# Side-chain changes in a minibinder against a Desulfovibrionaceae helix-turn-helix protein

The target was a helix-turn-helix domain-containing protein from Desulfovibrionaceae, and the binder was an 86-residue helical miniprotein.

Target sequence: MSTLGERIKLARGTDSQEAFSRILGIGKGSLGVYERNENLPNTDVILKICSKTGVRLEWLLTGAGPMCPQESCTPGMEEARGQAGPAEAPERPGAAAEKCPYCARLENRLEIRLDRLEEERRELSSENRRLWKENAELCERCAHYEERKRQRVMPLTGGKAGCVSR

Starting binder: NRRREVGAVLAEYFRANWRRANDDDDAAAAADDDDDEGYRRLTRLAERAAETGSEEDFERLSRLARRLSSQYGRLVDLLLEEMRSQ

Predicted structure:
């Protein structure tokens, strides 16, 4: 049977205590105290937790019933069903309809962050490829100029540094 | 019974939170004015709601909670709404 503090930590989800405390408008230290059951949060905090996370107030206060308004759903209940093989068993269409609003919001936030990071990665990869191409072209030009200098000035004392590559 | 569990948790929450939030250590011992007595009545109604499990007792609790504190009223009202949506 979970304590109130443990349920507050579950409602926080993947957010840091610092981020969640800012959302609630309380100090990070106060949030930590509540999660460790060292003090009881006041009613304003309880109500804010419910409004910001979407968890059921009954569940938050008692631990009974589903955490989310739709159906029974445990935080992080997407168990590692990676065995069994290629078919994504738990992500089948029917199962997705039972996700609670809390889980859905967390997944949506994480997906948005992943999309942004992936876009940044693609942009950096493209820029890196472009810079490598430019570098290669410049090195080729340097080698060409160096070869022309050797043919015109002095074939034997050559040895000047070529283009800088890498 | 789910309602009875909710009532019991509310009674315990009001006893703890009311004393702690108000700075007034003797609020539970306050004697006769309806403001001072109101918080004591809130806890007793929550205990009765825990004992009976009846929606009527929770409605009375909601009305008293709203009169005493908008936050307590919102807490009780949200719980009632959640229980009805079952």

The site comprised target residues T43, D44, I46, L47, L57, E58, L61 and T62 in helices, and N39, L40, P41, N42, R56 and A64 in loops. The binder faced it with helices 1 and 4. All structures were computed, so every effect on binding is a prediction and not a measurement. Each mutant was made from, and compared with, the best design at that point, called the parent sequence.

## 1. L79W

Binder L79, in helix 4, packed against target L57 and E58. With L79W, predicted binding went down sharply, and the change was discarded. The model could not place the mutant reliably on the target. The indole ring was probably too bulky for a space that accommodated leucine.

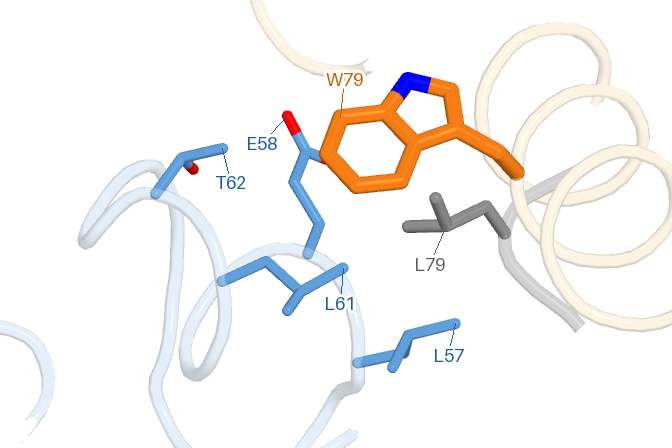
L79W near target L57, E58, L61 and T62, with the old side chain in gray, the new one in orange and target residues in blue. The close-ups each come from a single predicted structure, whose polar contacts are dashed; the text counts only contacts that most of the models share.

## 2. Q71A

Binder Q71, in helix 4, lay against target T43 and D44. Q71A rendered the binder stickier toward the target in the model, and the mutant became the parent sequence. A71 touched only T43, while binder R74 gained a salt bridge to target D44. Shortening the side chain may have cleared the arginine's path to that carboxylate.

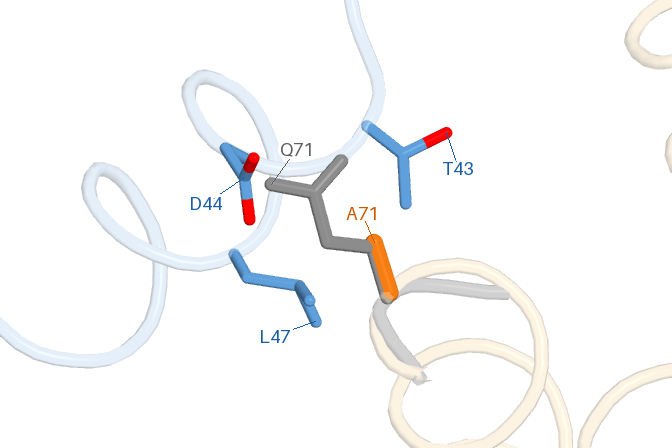
Q71A with target T43, D44 and L47.

## 3. E82R

Binder E82, in helix 4, packed against target R56 and L57 and hydrogen-bonded to the backbone of L57 and E58, although it lay near the like charge of E58. E82R greatly weakened predicted binding and was not kept. No dependable complex emerged. Arginine cannot accept hydrogen bonds from backbone amides as a carboxylate does, which probably mattered more than relieving the repulsion from E58.

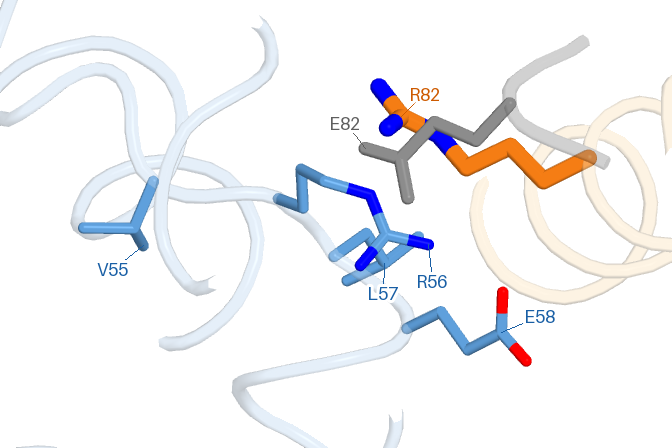
E82R with target R56, L57 and E58.

## 4. Y13F+R74M

Binder Y13, in helix 1, packed against target L40 and I46 and hydrogen-bonded to T43 and to the backbone of P41 and T43. Binder R74, in helix 4, paired with target D44 and rested on L47. Predicted binding with Y13F+R74M worsened greatly, and both changes were dropped. The binder's position became uncertain. The pair removed both the tyrosine hydroxyl and the charge needed for the salt bridge, so the loss could not be assigned to either alone.

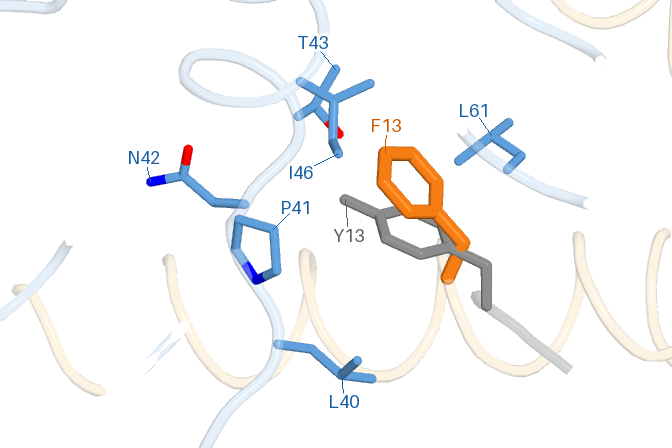
Y13F with target L40, P41, T43 and I46.

## 5. E82A

Binder E82, which hydrogen-bonded to the backbone of target L57 and E58, was shortened to alanine. With E82A in place, the binder was predicted to underperform the parent sequence by a wide margin, and it was set aside. It had no well-defined binding mode. Because alanine adds neither bulk nor positive charge, the result pointed to the loss of the glutamate's own interactions.

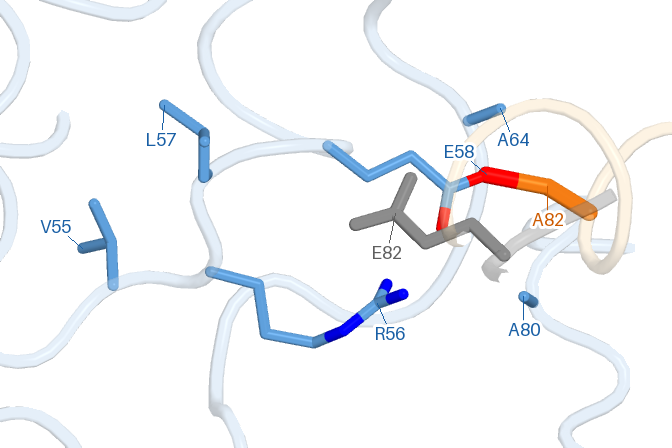
E82A with target R56, L57 and E58.

## 6. E82I

Isoleucine was next substituted for binder E82, beside target R56 and L57. With E82I, computed binding fell steeply, and the parent sequence was retained. The model again settled on no reliable arrangement. A larger hydrophobic side chain apparently could not make up for the missing backbone hydrogen bonds.

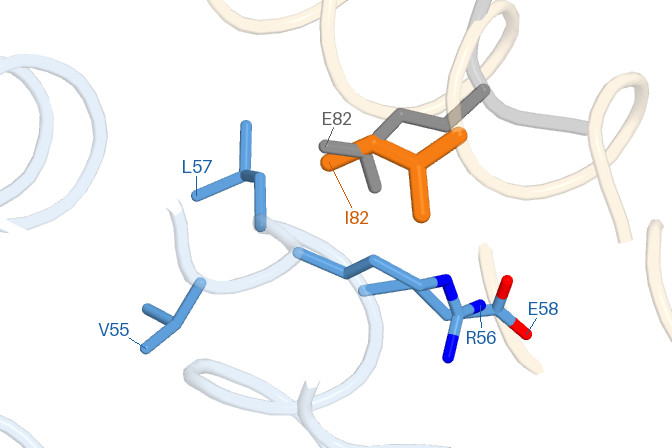
E82I, laid onto the parent's pose, with target R56, L57 and E58.

## 7. Y13R

Binder Y13 combined packing on target L40 and I46 with hydrogen bonds at P41 and T43. Y13R left the modelled binder far less sticky toward the target and was rejected. No credible docking was obtained. Arginine can donate hydrogen bonds, but its flexible, charged side chain was probably a poor substitute for a rigid ring in partly hydrophobic surroundings.

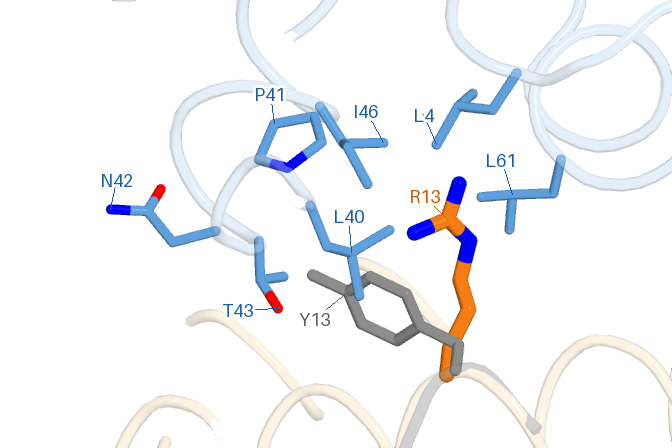
Y13R, laid onto the parent's pose, with target L40, P41, T43 and I46.

## 8. R20Q+A29D

Binder R20, in helix 1, hydrogen-bonded to target N39, whereas binder A29, in a loop, had no persistent target contact. R20Q+A29D strengthened predicted binding, and both changes entered the parent sequence. Q20 packed against target L40 and hydrogen-bonded to its backbone, while D29 also made no lasting contact. The shorter, neutral glutamine may have fitted the target loop better, although the two changes were not tested separately.

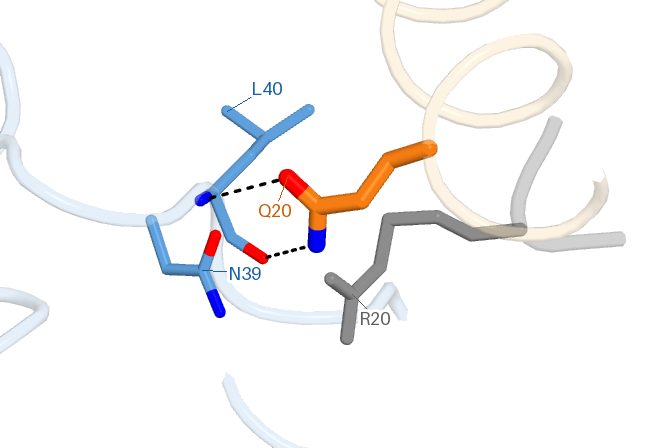
R20Q, with the old binder laid onto the new pose, beside target N39 and L40.

## 9. Y13I

Binder Y13, with its hydrogen bonds to target P41 and T43, was replaced by isoleucine. Predicted binding with Y13I worsened, and tyrosine was retained. I13 packed against target I46 and L61 but made no hydrogen bonds, and the salt bridge from binder R74 to target D44 disappeared. Hydrophobic contact alone seemed insufficient at this position.

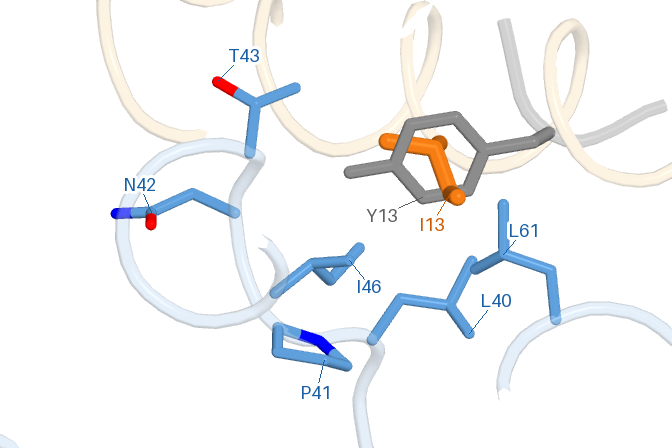
Y13I with target P41, T43, I46 and L61.

## 10. N17M

Binder N17, in helix 1, only grazed target L40, P41, N42 and T43. With N17M in place, the binder outperformed the parent sequence in the prediction and replaced it. M17 packed against target L40, which binder Y13 ceased to contact. The longer, nonpolar methionine probably covered this leucine better than asparagine could.

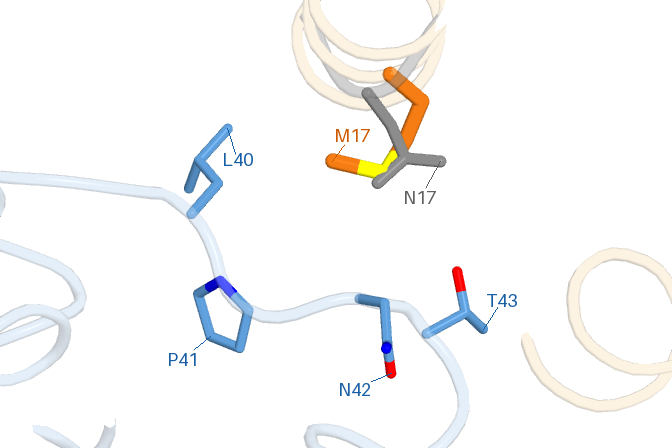
N17M with target L40, P41, N42 and T43.

## 11. V9I+W18L

In helix 1, binder V9 packed against target L61 and T62, while binder W18 had no regular contact with the target. With V9I+W18L, predicted binding stayed about level, and neither change was adopted. I9 additionally reached target E58, L18 made no lasting contact, and binder Y13 and Q20 gained packing on target L61 and L40, respectively.

However, binder R2 and V6 stopped packing against target E58, binder E5 approached that like charge, and Y13 lost its hydrogen bond to target P41. These gains and losses may have cancelled.

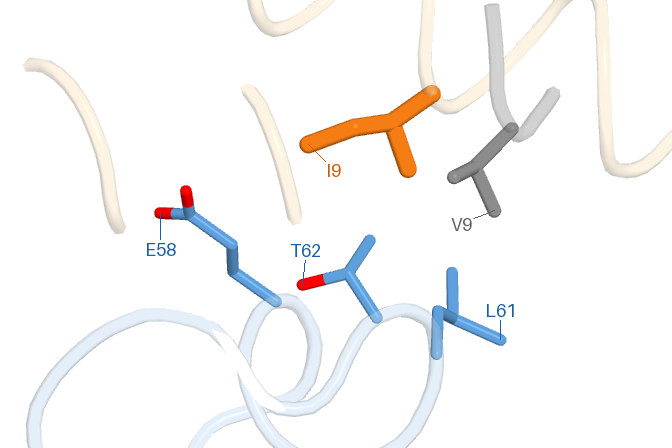
V9I with target E58, L61 and T62.

## 12. L80G

Binder L80, in helix 4, had no sustained contact with the target. L80G made the binder much less sticky in the model and was discarded. G80 made no such contact either. Helix 1 contacts shifted much as in mutant 11, including the losses at target E58 and P41, so they did not explain the size of the drop. Glycine may have destabilized helix 4 or removed packing within the binder.

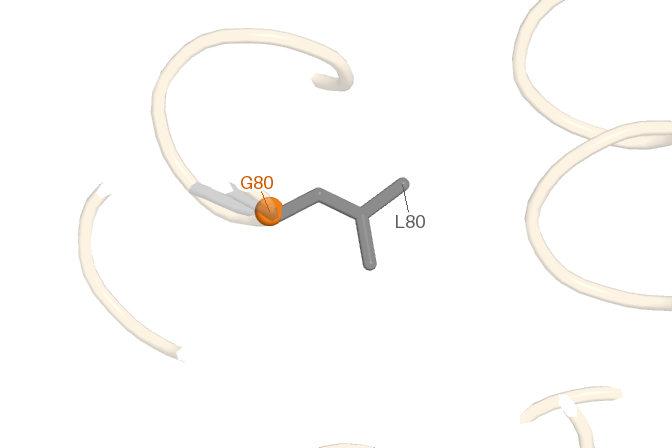
L80G, with no target residue close enough to be drawn.

## 13. A16G

Binder A16, in helix 1, made only glancing contact with target L40. A16G left predicted binding essentially unchanged and was not carried forward. G16 remained marginal to the interface, while binder Y13, M17 and Q20 gained packing on target L40, N42 and N39, respectively. Those additions may have been too minor to matter, or been offset by glycine's low helix propensity.

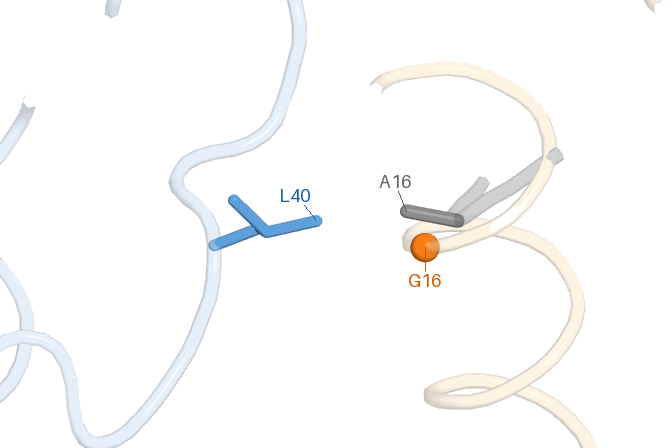
A16G with target L40.

## 14. R3M

Binder R3, near the start of helix 1, did not consistently touch the target. Predicted binding with R3M held roughly steady, and the parent sequence was kept. M3 also stayed out of the interface, which probably explained why losing the charge had so little effect.

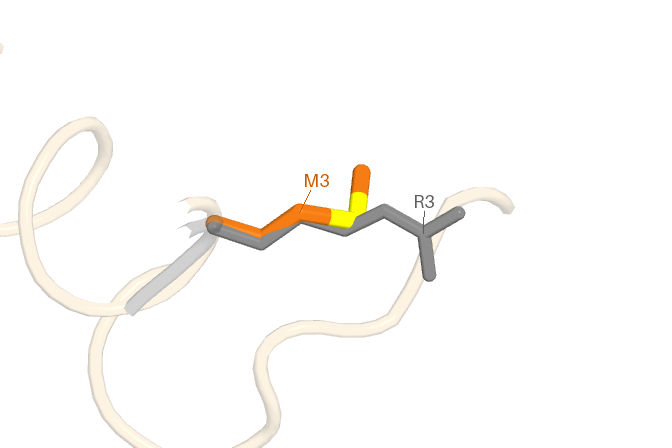
R3M, with no target residue near enough to be shown.

## 15. M17Q

Binder M17 packed against target L40. With M17Q in place, the binder was predicted to underperform the parent sequence, and methionine was retained. Q17 merely brushed target L40, P41 and T43. Binder Y13 lost its hydrogen bond to target P41, although binder L75 gained contact with target L61. Glutamine is about as long as methionine, so the result suggested that nonpolar character, more than reach, suited this position.

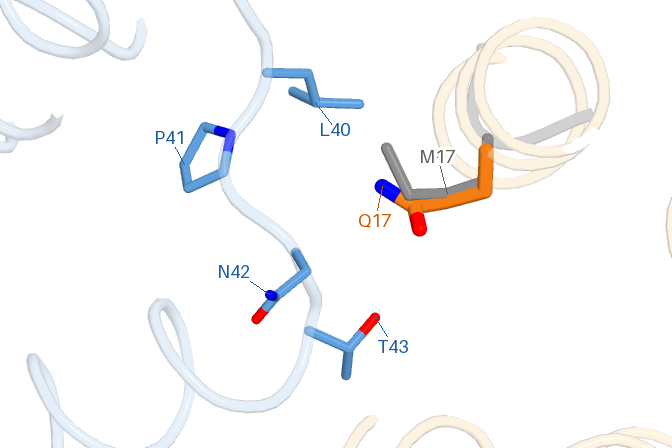
M17Q with target L40, P41 and T43.

## 16. L75I+E82D

In helix 4, binder L75 packed against target T43, L47 and L57, and binder E82 hydrogen-bonded to the backbone of target L57 and E58. With L75I+E82D, predicted binding dropped sharply, and neither change was kept. The complex could not be modelled with confidence. Aspartate may have been too short to reach the backbone, or the β-branched isoleucine may have packed poorly; this mutant did not distinguish the two.

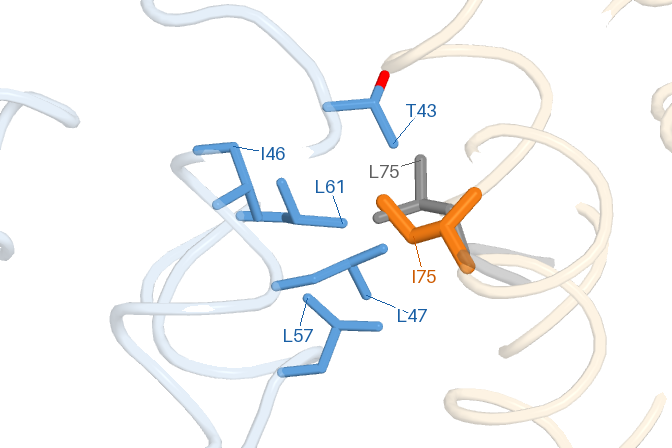
L75I with target T43, L47 and L57.

## 17. L79R

Binder L79 by now packed against target L61 as well as L57 and E58. L79R rendered the binder far less sticky in the prediction and was rejected. Its placement on the target was unresolved. Although arginine could in principle pair with E58, this result and L79W suggested that the space beside the two target leucines favored a compact hydrophobic side chain.

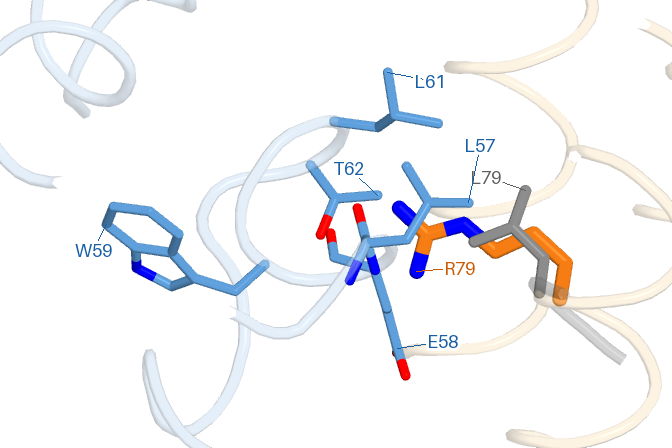
L79R, laid onto the parent's pose, with target L57, E58 and L61.

## 18. Y13L

Binder Y13 packed against target I46 and hydrogen-bonded to P41 and T43. Y13L greatly weakened predicted binding and was not adopted. L13 contacted only target L61, and binder M17 lost its packing on target L40. As with isoleucine, the missing hydrogen bonds were a likely cause. The further loss of contact with I46 and L40 may explain why leucine fared worse.

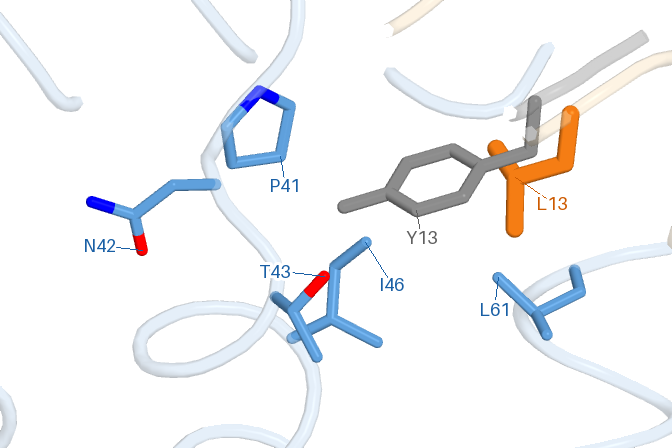
Y13L with target P41, T43, I46 and L61.

## Final design and requirements of the site

The best design was mutant 10, which carried R20Q+A29D+N17M+Q71A. It was predicted to bind far better than the starting binder, with a confidently modelled interface.

Final binder: NRRREVGAVLAEYFRAMWRQANDDDDAADAADDDDDEGYRRLTRLAERAAETGSEEDFERLSRLARRLSSAYGRLVDLLLEEMRSQ

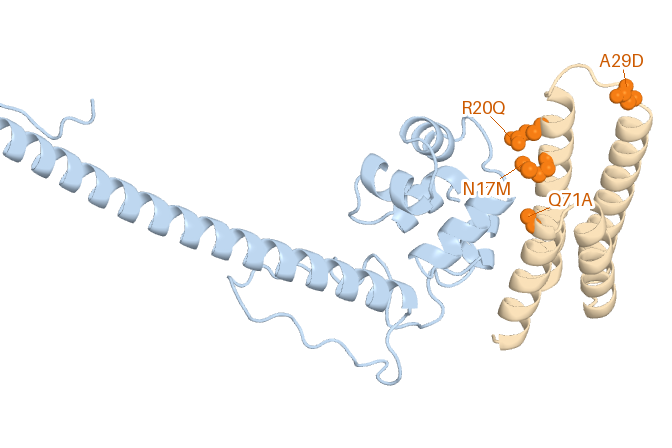
The final complex, with the target in pale blue, the binder in pale orange and the side chains that differ from the start as orange spheres.

The predictions favored two polar anchors on the binder: a tyrosine at position 13, hydrogen-bonding to target P41 and T43 while packing on I46, and a glutamate at position 82, bonding to the backbone of target L57 and E58. Every mutant that replaced either fared worse. Between them, binder V9, L75, L78 and L79 covered the largely hydrophobic surface of target L47, L57, L61 and T62, with leucine preferred at position 79 over tryptophan or arginine.

At the edges, the models favored a small residue at binder position 71, which apparently let R74 pair with target D44, and a nonpolar methionine at position 17 against target L40. Glutamine at position 20 bonded to the L40 backbone, though its benefit was seen only together with A29D. The predictions argued against removing either anchor's hydrogen bonds, placing bulk or charge at position 79, using a polar amide at position 17, or introducing glycine at position 80, even though that position lay outside the interface.